# Substitutions in a minibinder against a single-stranded DNA-binding protein

The target was a single-stranded DNA-binding protein from Bacillota.

Target sequence: MNTIVLMGRLARDPETKLTSTQKGQTKVSRFPLVVKRNRTSKAFVVMITAYGNNAEFVEKYLEKGIKIALSGELVISQIKDEQTGTASYYTEVIMDNVEFAEAKTKKEESDGFQPAEKRKIPFDIPEELEQEMPFR

Starting binder sequence: GEEERRRFYERLREIILREVKDEEDREELLRDLERVYRNGDLEEFYGVMLQIAIFSKDLEDEYENESGYVVIYDKNGNKLVELSANEGEIKIYQ

Co-folded model of the target and the binder:
């Protein structure tokens, strides 16, 4: 059993792309989620990855600032730097179920809103992990 | 010190009042900021600063979870406030 439940807000608009696996192409969406800790005022950011139909939902309905509750699988990956031998660890949650966590009254601000205008802040999983597409 | 921490709190409060337009979001942030200030730890400003950037259309941020680093930029790309939680440092720009 590997299940985690999180509630938080998107720190950035999702990034969605098609990626190739041994089983064909699949849609993947990734976004950082800001989560508050239960017993403190501290917060942290965790990377959320969604595949297939979940990726389509993320692409269509989620944007920076939206509060969601989700369940998913916790995955910790190791990447070794061949030049230094240093290992880096990356934590992500593979989204399974998702719900909006608040009654959103924000109306479409279609004037000026464009996905391509978003400032990209590098908070992404390294390319090596994206190629494997952790389906388990 | 305490005076520096108080000025950081006042600056963040000012930014929230100015930049967060939705009243419910603003009230949530102000409550969180007050709680953080009362707790006394500089690192706890990290979560509030992330949320300021989330709720503001004109502000951008850069952050690093491992170190508790976050900086907020104005619409022109100038730094407004910066936290380096691991080093116990805060900066107010203008």
């Amino acid at each position: 059993m590997n299940t985690i439940v999180l509630m938080g807000r998107l720190a950035r608009d999702p990034e969605t792309k098609l990626t190739s696996t041994q089983k064909g192409q699949t849609k993947v969406s990734r976004f950082p989620l800001v989560v508050k800790r239960n017993r403190t005022s501290k917060a942290f950011v965790v990377m959320i990855t969604a595949y297939g139909n979940n990726a389509e939902f993320v692409e269509k309905y989620l944007e920076k600032g939206i509060k969601i509750a989700l369940s998913g699988e916790l995955v910790i990956s190791q990447i070794k730097d061949e030049q230094t031998g240093t290992a880096s660890y990356y934590t992500e949650v593979i989204m399974d179920n998702v719900e909006f966590a608040e009654a959103k009254t924000k109306k479409e601000e279609s004037d000026g809103f464009q996905p391509a205008e978003k400032r990209k802040i590098p908070f992404d999983i390294p390319e090596e992990l994206e190629q494997e597409m952790p389906f388990r | 010190g305490e005076e520096e921490r108080r000025r950081f709190y006042e600056r963040l409060r000012e930014i929230i009042l100015r930049e967060v337009k939705d009243e419910e979001d603003r009230e949530e942030l102000l409550r969180d900021l007050e709680r953080v200030y009362r707790n006394g730890d500089l690192e706890e400003f990290y979560g509030v600063m992330l949320q300021i950037a989330i709720f503001s259309k004109d502000l951008e941020d850069e952050y690093e979870n491992e170190s508790g680093y976050v900086v907020i930029y104005d619409k022109n790309g100038n730094k407004l406030v910066e936290l380096s939680a691991n080093e116990g440092e805060i900066k107010i720009y203008q």

All structures and outcomes described here were predicted by computation, and none was measured experimentally.

Design 1. Asp61Asn, in the binder's first strand, was expected to make little difference relative to the starting sequence, which remained the reference. Asn61 kept the backbone hydrogen bond to target Arg12 but, being neutral, lost the salt bridge to it. The charge at this position therefore appeared dispensable.

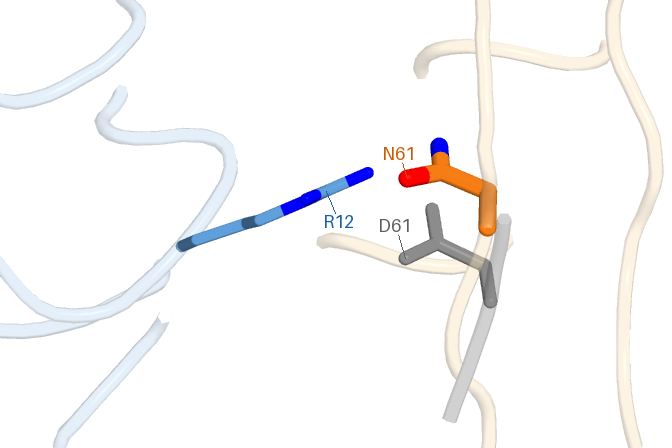
Asp61Asn beside target Arg12, with the old side chain in gray, the new one in orange and the target in blue. Throughout, dashed lines are the polar contacts of just the one model drawn; only those that persist from model to model count as bonds in the text.

Design 2. Tyr46His+Leu50Lys, both in helix 3, was expected to hurt severely, and the binder could no longer be placed reliably on the target. Leu50 had packed against target Val34, whereas Tyr46 had only grazed target Ala43 and Val45. Putting a charge into a hydrophobic contact was a plausible cause, although the substitutions were not tested separately.

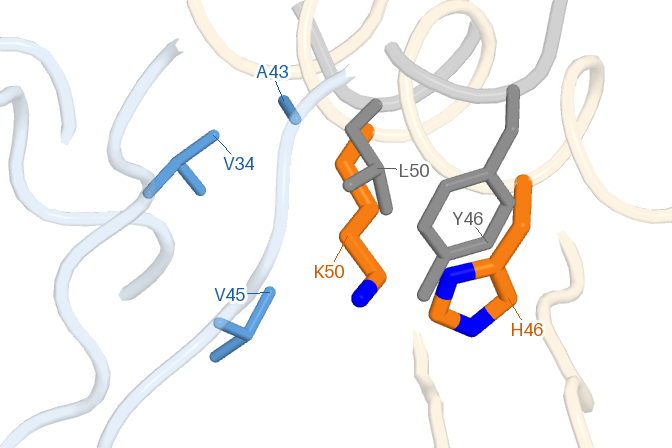
Tyr46His+Leu50Lys with target Val34, Ala43 and Val45.

Design 3. Combining Asp25Asn in helix 2 with Glu43Gly+Tyr46Ala in helix 3 was expected to hurt. Gly43 gave up the packing and salt bridge that glutamate had made with target Lys42, and the faint contacts of binder positions 25 and 46 disappeared. The binder shifted, and its Glu28 lost salt bridges to target Arg9 and Lys36.

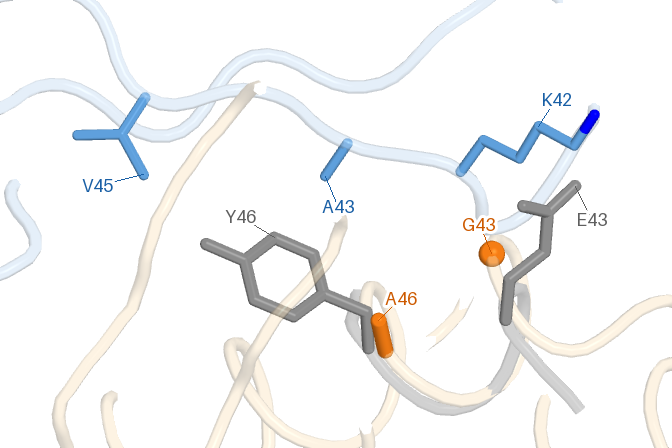
Glu43Gly+Tyr46Ala with target Lys42, Ala43 and Val45.

Design 4. Gln51Glu+Tyr63Trp was expected to help and became the reference. In helix 3, Glu51 turned a marginal contact with target Lys36 into a salt bridge. In strand 1, the larger ring of Trp63 retained tyrosine's contacts with target Arg12 and Val45 and also reached Ala11 and Pro32. Either the charge pairing or the broader packing could have supplied the gain.

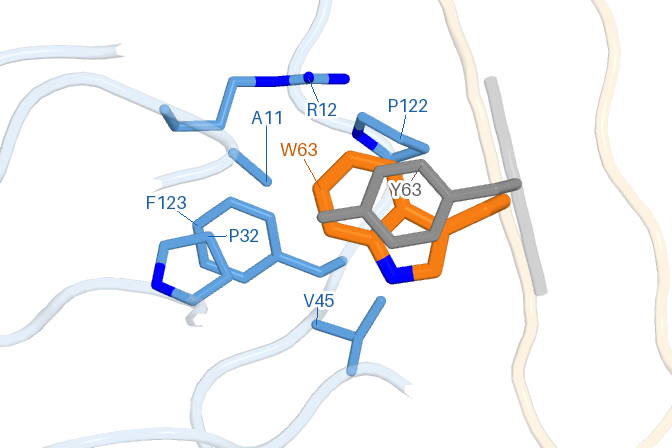
Tyr63Trp with target residues including Ala11, Arg12, Pro32 and Val45.

Design 5. The helix 3 substitution Ile54Arg was expected to hurt. Isoleucine had rested against target Arg9, Ala11 and Val34. Arginine added a hydrogen bond to the Ala11 backbone but lost Val34 and brought its positive charge near target Lys64, while the binder moved. The site seemed better suited to a compact hydrophobic side chain.

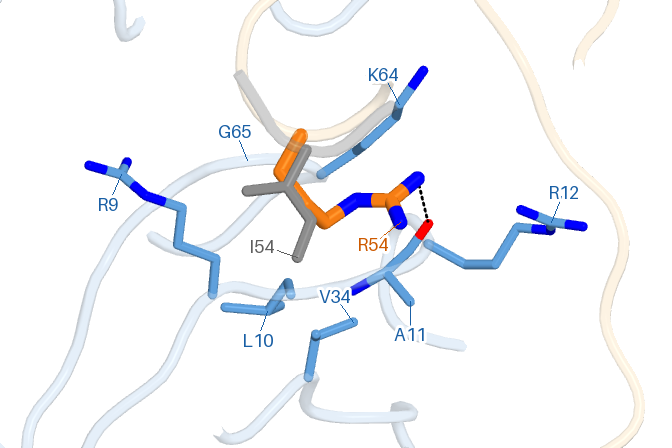
Ile54Arg with target residues including Arg9, Ala11, Val34 and Lys64, the old binder superposed on the new pose.

Design 6. Asp61Ser was expected to help and was carried forward. Like asparagine earlier, serine kept the backbone hydrogen bond to target Arg12 without the salt bridge. Target Lys64 now gained backbone hydrogen bonds with binder Ser56 and Leu59 and a salt bridge with binder Glu60. The benefit probably came from these neighboring contacts, since removing the charge had not been enough in design 1.

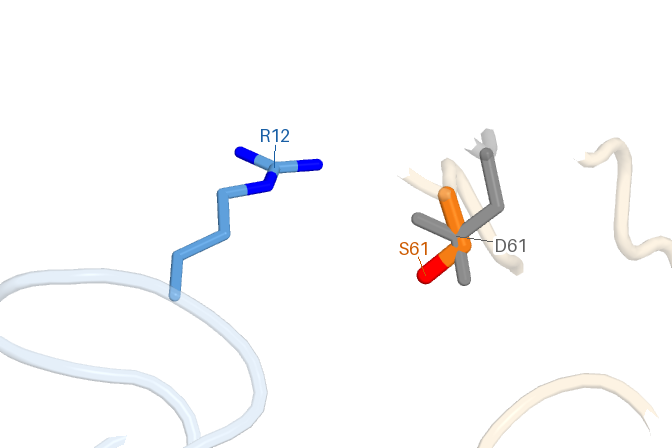
Asp61Ser beside target Arg12.

Design 7. Together, Val36Ala+Ala53Gly+Trp63Tyr were expected to hurt. Contacts at the two helical positions were unchanged, but Tyr63 held only target Ala11 and Val45, losing Arg12 and Pro32. The three interactions recently gained with target Lys64 also vanished. The smaller ring may have been responsible, as may glycine's tendency to loosen a helix.

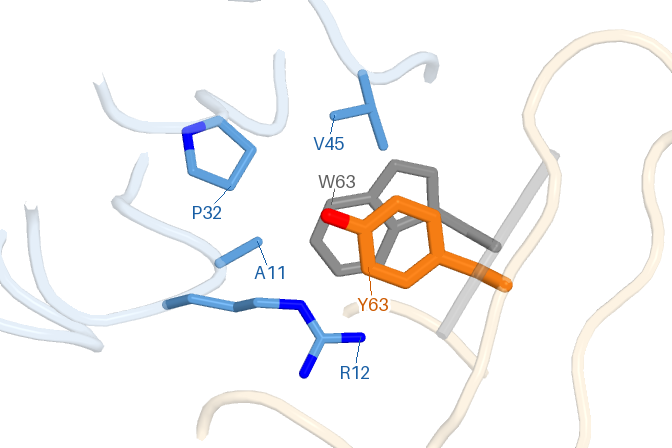
Trp63Tyr with target Ala11, Arg12, Pro32 and Val45.

Design 8. Glu44Ile+Leu59Arg, in helix 3 and the following loop, was expected to hurt greatly. Ile44 lay against target Ser41, whereas glutamate had contacted Lys42. Position 59 lost its backbone hydrogen bond to target Lys64, and binder Glu60 lost its salt bridge there. Making the binder more positive near two target lysines was probably unfavorable.

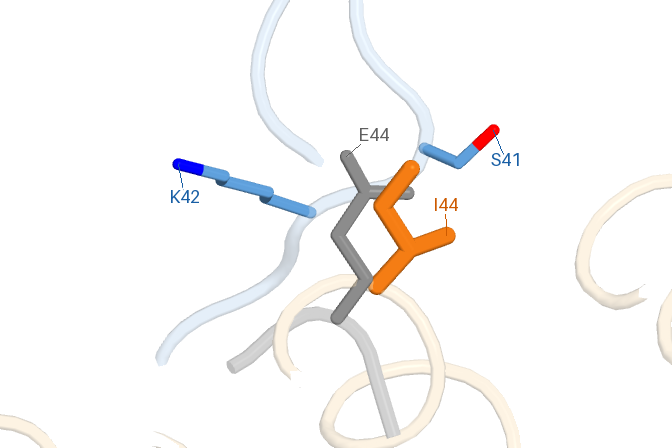
Glu44Ile with target Ser41 and Lys42.

Design 9. Lys57Arg+Ser61Ala+Glu62Arg, spanning that loop and strand 1, was expected to hurt. Position 57 lost a glancing contact with target Lys64, while Ala61 preserved the backbone hydrogen bond to target Arg12. Arg62 placed a like charge beside that arginine, suggesting repulsion, and binder Glu60 switched its salt bridge from target Lys64 to Arg12.

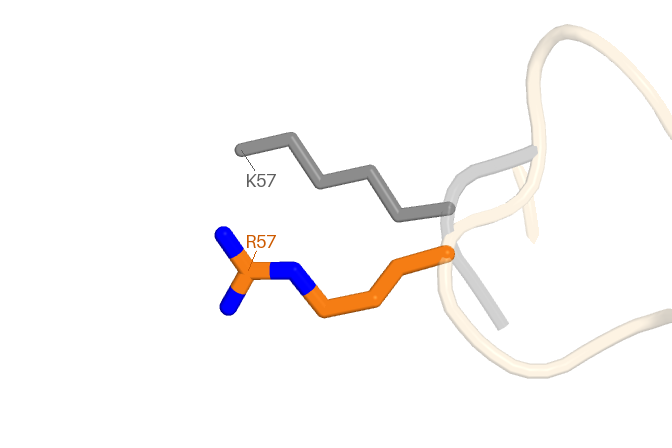
Lys57Arg, with no target residue near enough to be drawn.

Design 10. On its own, Glu51Tyr was expected to help, and it entered the reference. The salt bridge to target Lys36 gave way to packing against both Lys36 and Val34. An aromatic ring can cover valine and the hydrocarbon stem of lysine, which apparently outweighed the charge pair.

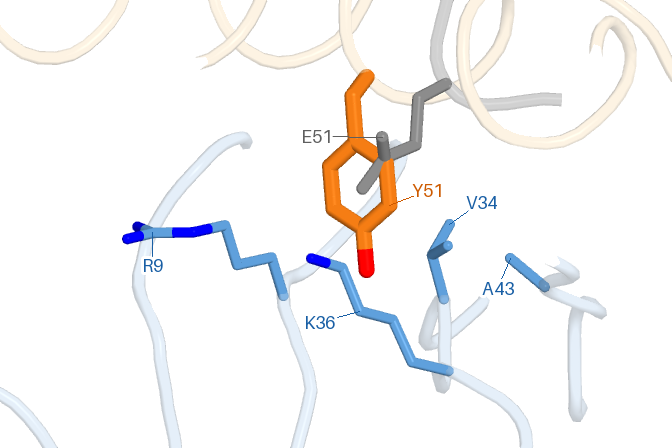
Glu51Tyr with target Arg9, Val34, Lys36 and Ala43.

Design 11. Asp41His+Trp63Val was expected to hurt substantially. Asp41, in the loop before helix 3, had only a slight contact with target Lys42 to lose. Val63, however, retained just Val45 from the target patch that tryptophan had covered, and the binder shifted. As in design 7, the result suggested a need for a large ring at position 63 without isolating it.

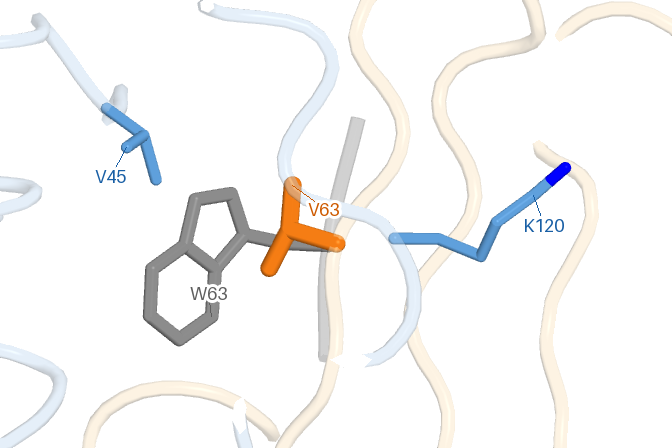
Trp63Val with target Val45 and Lys120, the old binder superposed on the new pose.

Design 12. The pair Arg35Tyr+Tyr51Arg was expected to hurt. In helix 2, Tyr35 lost arginine's hydrogen bond to target Ser41. Arg51 replaced the packing against target Val34 and Lys36 with a positive charge close to that lysine. Both changes could have contributed.

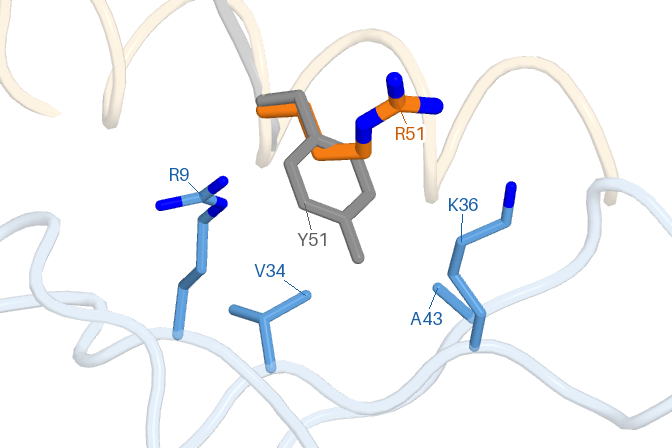
Tyr51Arg with target Arg9, Val34, Lys36 and Ala43.

Design 13. Tyr51Phe was expected to be roughly neutral, so the reference kept tyrosine. Phenylalanine maintained the contacts with target Val34 and Lys36 and added Arg9. The ring thus seemed to matter more than its hydroxyl group.

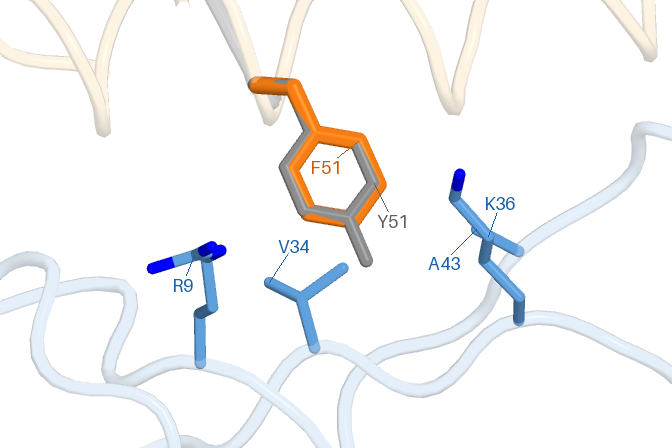
Tyr51Phe with target Arg9, Val34, Lys36 and Ala43, the old binder superposed on the new pose.

Design 14. Glu44Lys+Glu60Ser was expected to hurt badly. Lys44 no longer packed against target Lys42, possibly through charge repulsion, and Ser60 could not maintain the salt bridge to target Lys64. Binder Ser61 also lost its backbone hydrogen bond to target Arg12. As in design 8, contacts with both lysines were lost together, so their contributions could not be separated.

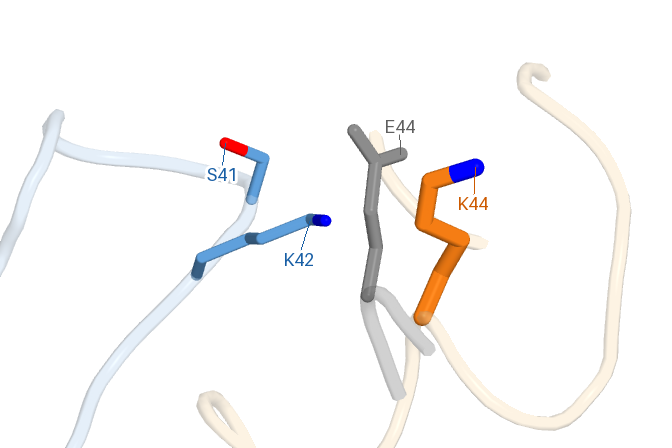
Glu44Lys with target Ser41 and Lys42.

Design 15. Tyr46Arg+Tyr51Phe+Ile90Leu was expected to help, and all three substitutions were retained. Arg46 hydrogen-bonded to the backbone of target Ala43, where tyrosine had packed. Phe51 again added target Arg9, while position 90, in strand 4, remained without a stable target contact. The salt bridge to target Lys42 passed from binder Glu43 to Asp41. Because Tyr51Phe alone had been neutral, Arg46 was a plausible contributor, although an indirect effect of Leu90 was not excluded.

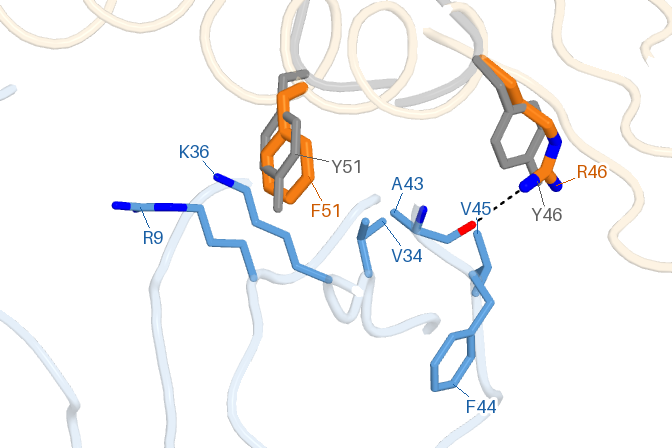
Tyr46Arg+Tyr51Phe with target Arg9, Val34, Lys36, Ala43, Phe44 and Val45.

Design 16. Asp25Trp+Ile54Tyr+Glu62Trp was expected to hurt severely, and no dependable binding arrangement emerged. Binder Asp25 and Glu62 had made little or no contact, whereas Ile54 had sat against target Arg9, Ala11 and Val34. Tyrosine may have been too bulky there, but there were no new contacts to confirm this.

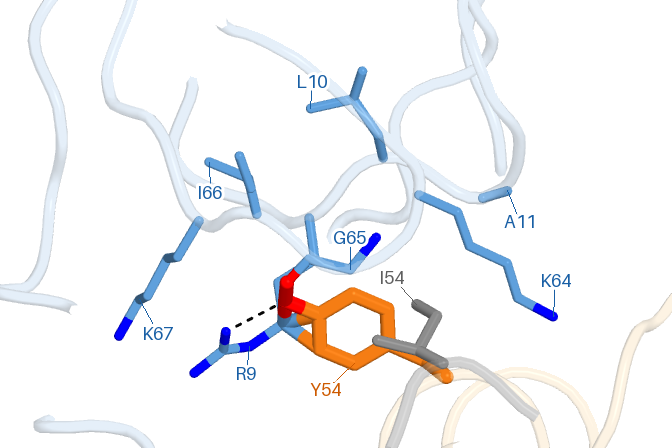
Ile54Tyr with target residues including Arg9, Ala11, Lys64 and Gly65.

Design 15 was the best overall, with a confidently modelled interface, and was predicted to be far better than the starting binder. It carried Tyr46Arg+Gln51Phe+Asp61Ser+Tyr63Trp+Ile90Leu.

Final binder sequence: GEEERRRFYERLREIILREVKDEEDREELLRDLERVYRNGDLEEFRGVMLFIAIFSKDLESEWENESGYVVIYDKNGNKLVELSANEGELKIYQ

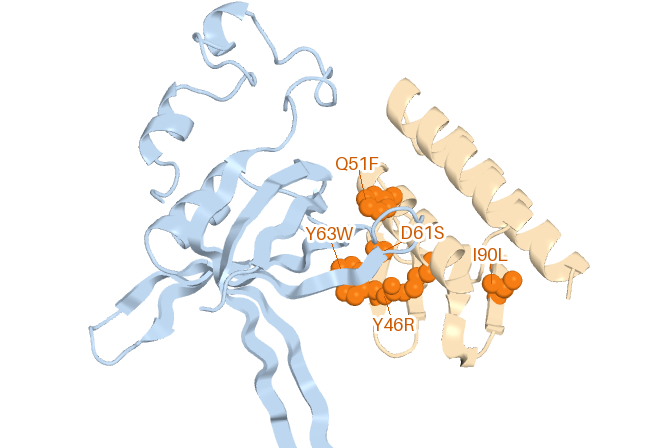
The final complex, with the target in pale blue, the binder in pale orange and side chains differing from the start as orange spheres.

Overall, the predictions favored a hydrophobic center bordered by acidic and hydrogen-bonding groups. Aliphatic Leu50 and Ile54 and aromatic Phe51 and Phe55 of the binder together covered target Arg9, Ala11, Val34, Lys36 and Val45, with tyrosine serving about as well at position 51. The large ring of binder Trp63 spanned target Ala11, Arg12, Pro32 and Val45.

Around this center, binder Asp41, Glu43 and Glu44 faced target Lys42, while binder Glu60 and the backbone at positions 53, 56 and 59 held target Lys64. Serine was preferred to aspartate at binder position 61. Binder Arg35, Arg46 and Asn65 supplied hydrogen bonds to target Ser41, Ala43 and Val45, respectively.

The predictions disfavored arginine at binder position 54. With less certainty, because the substitutions came in combination, they also argued against positive charge at positions 44, 50, 51, 59 and 62, loss of the glutamates facing the target's lysines, a bulky ring at position 54, and a smaller side chain than tryptophan at position 63.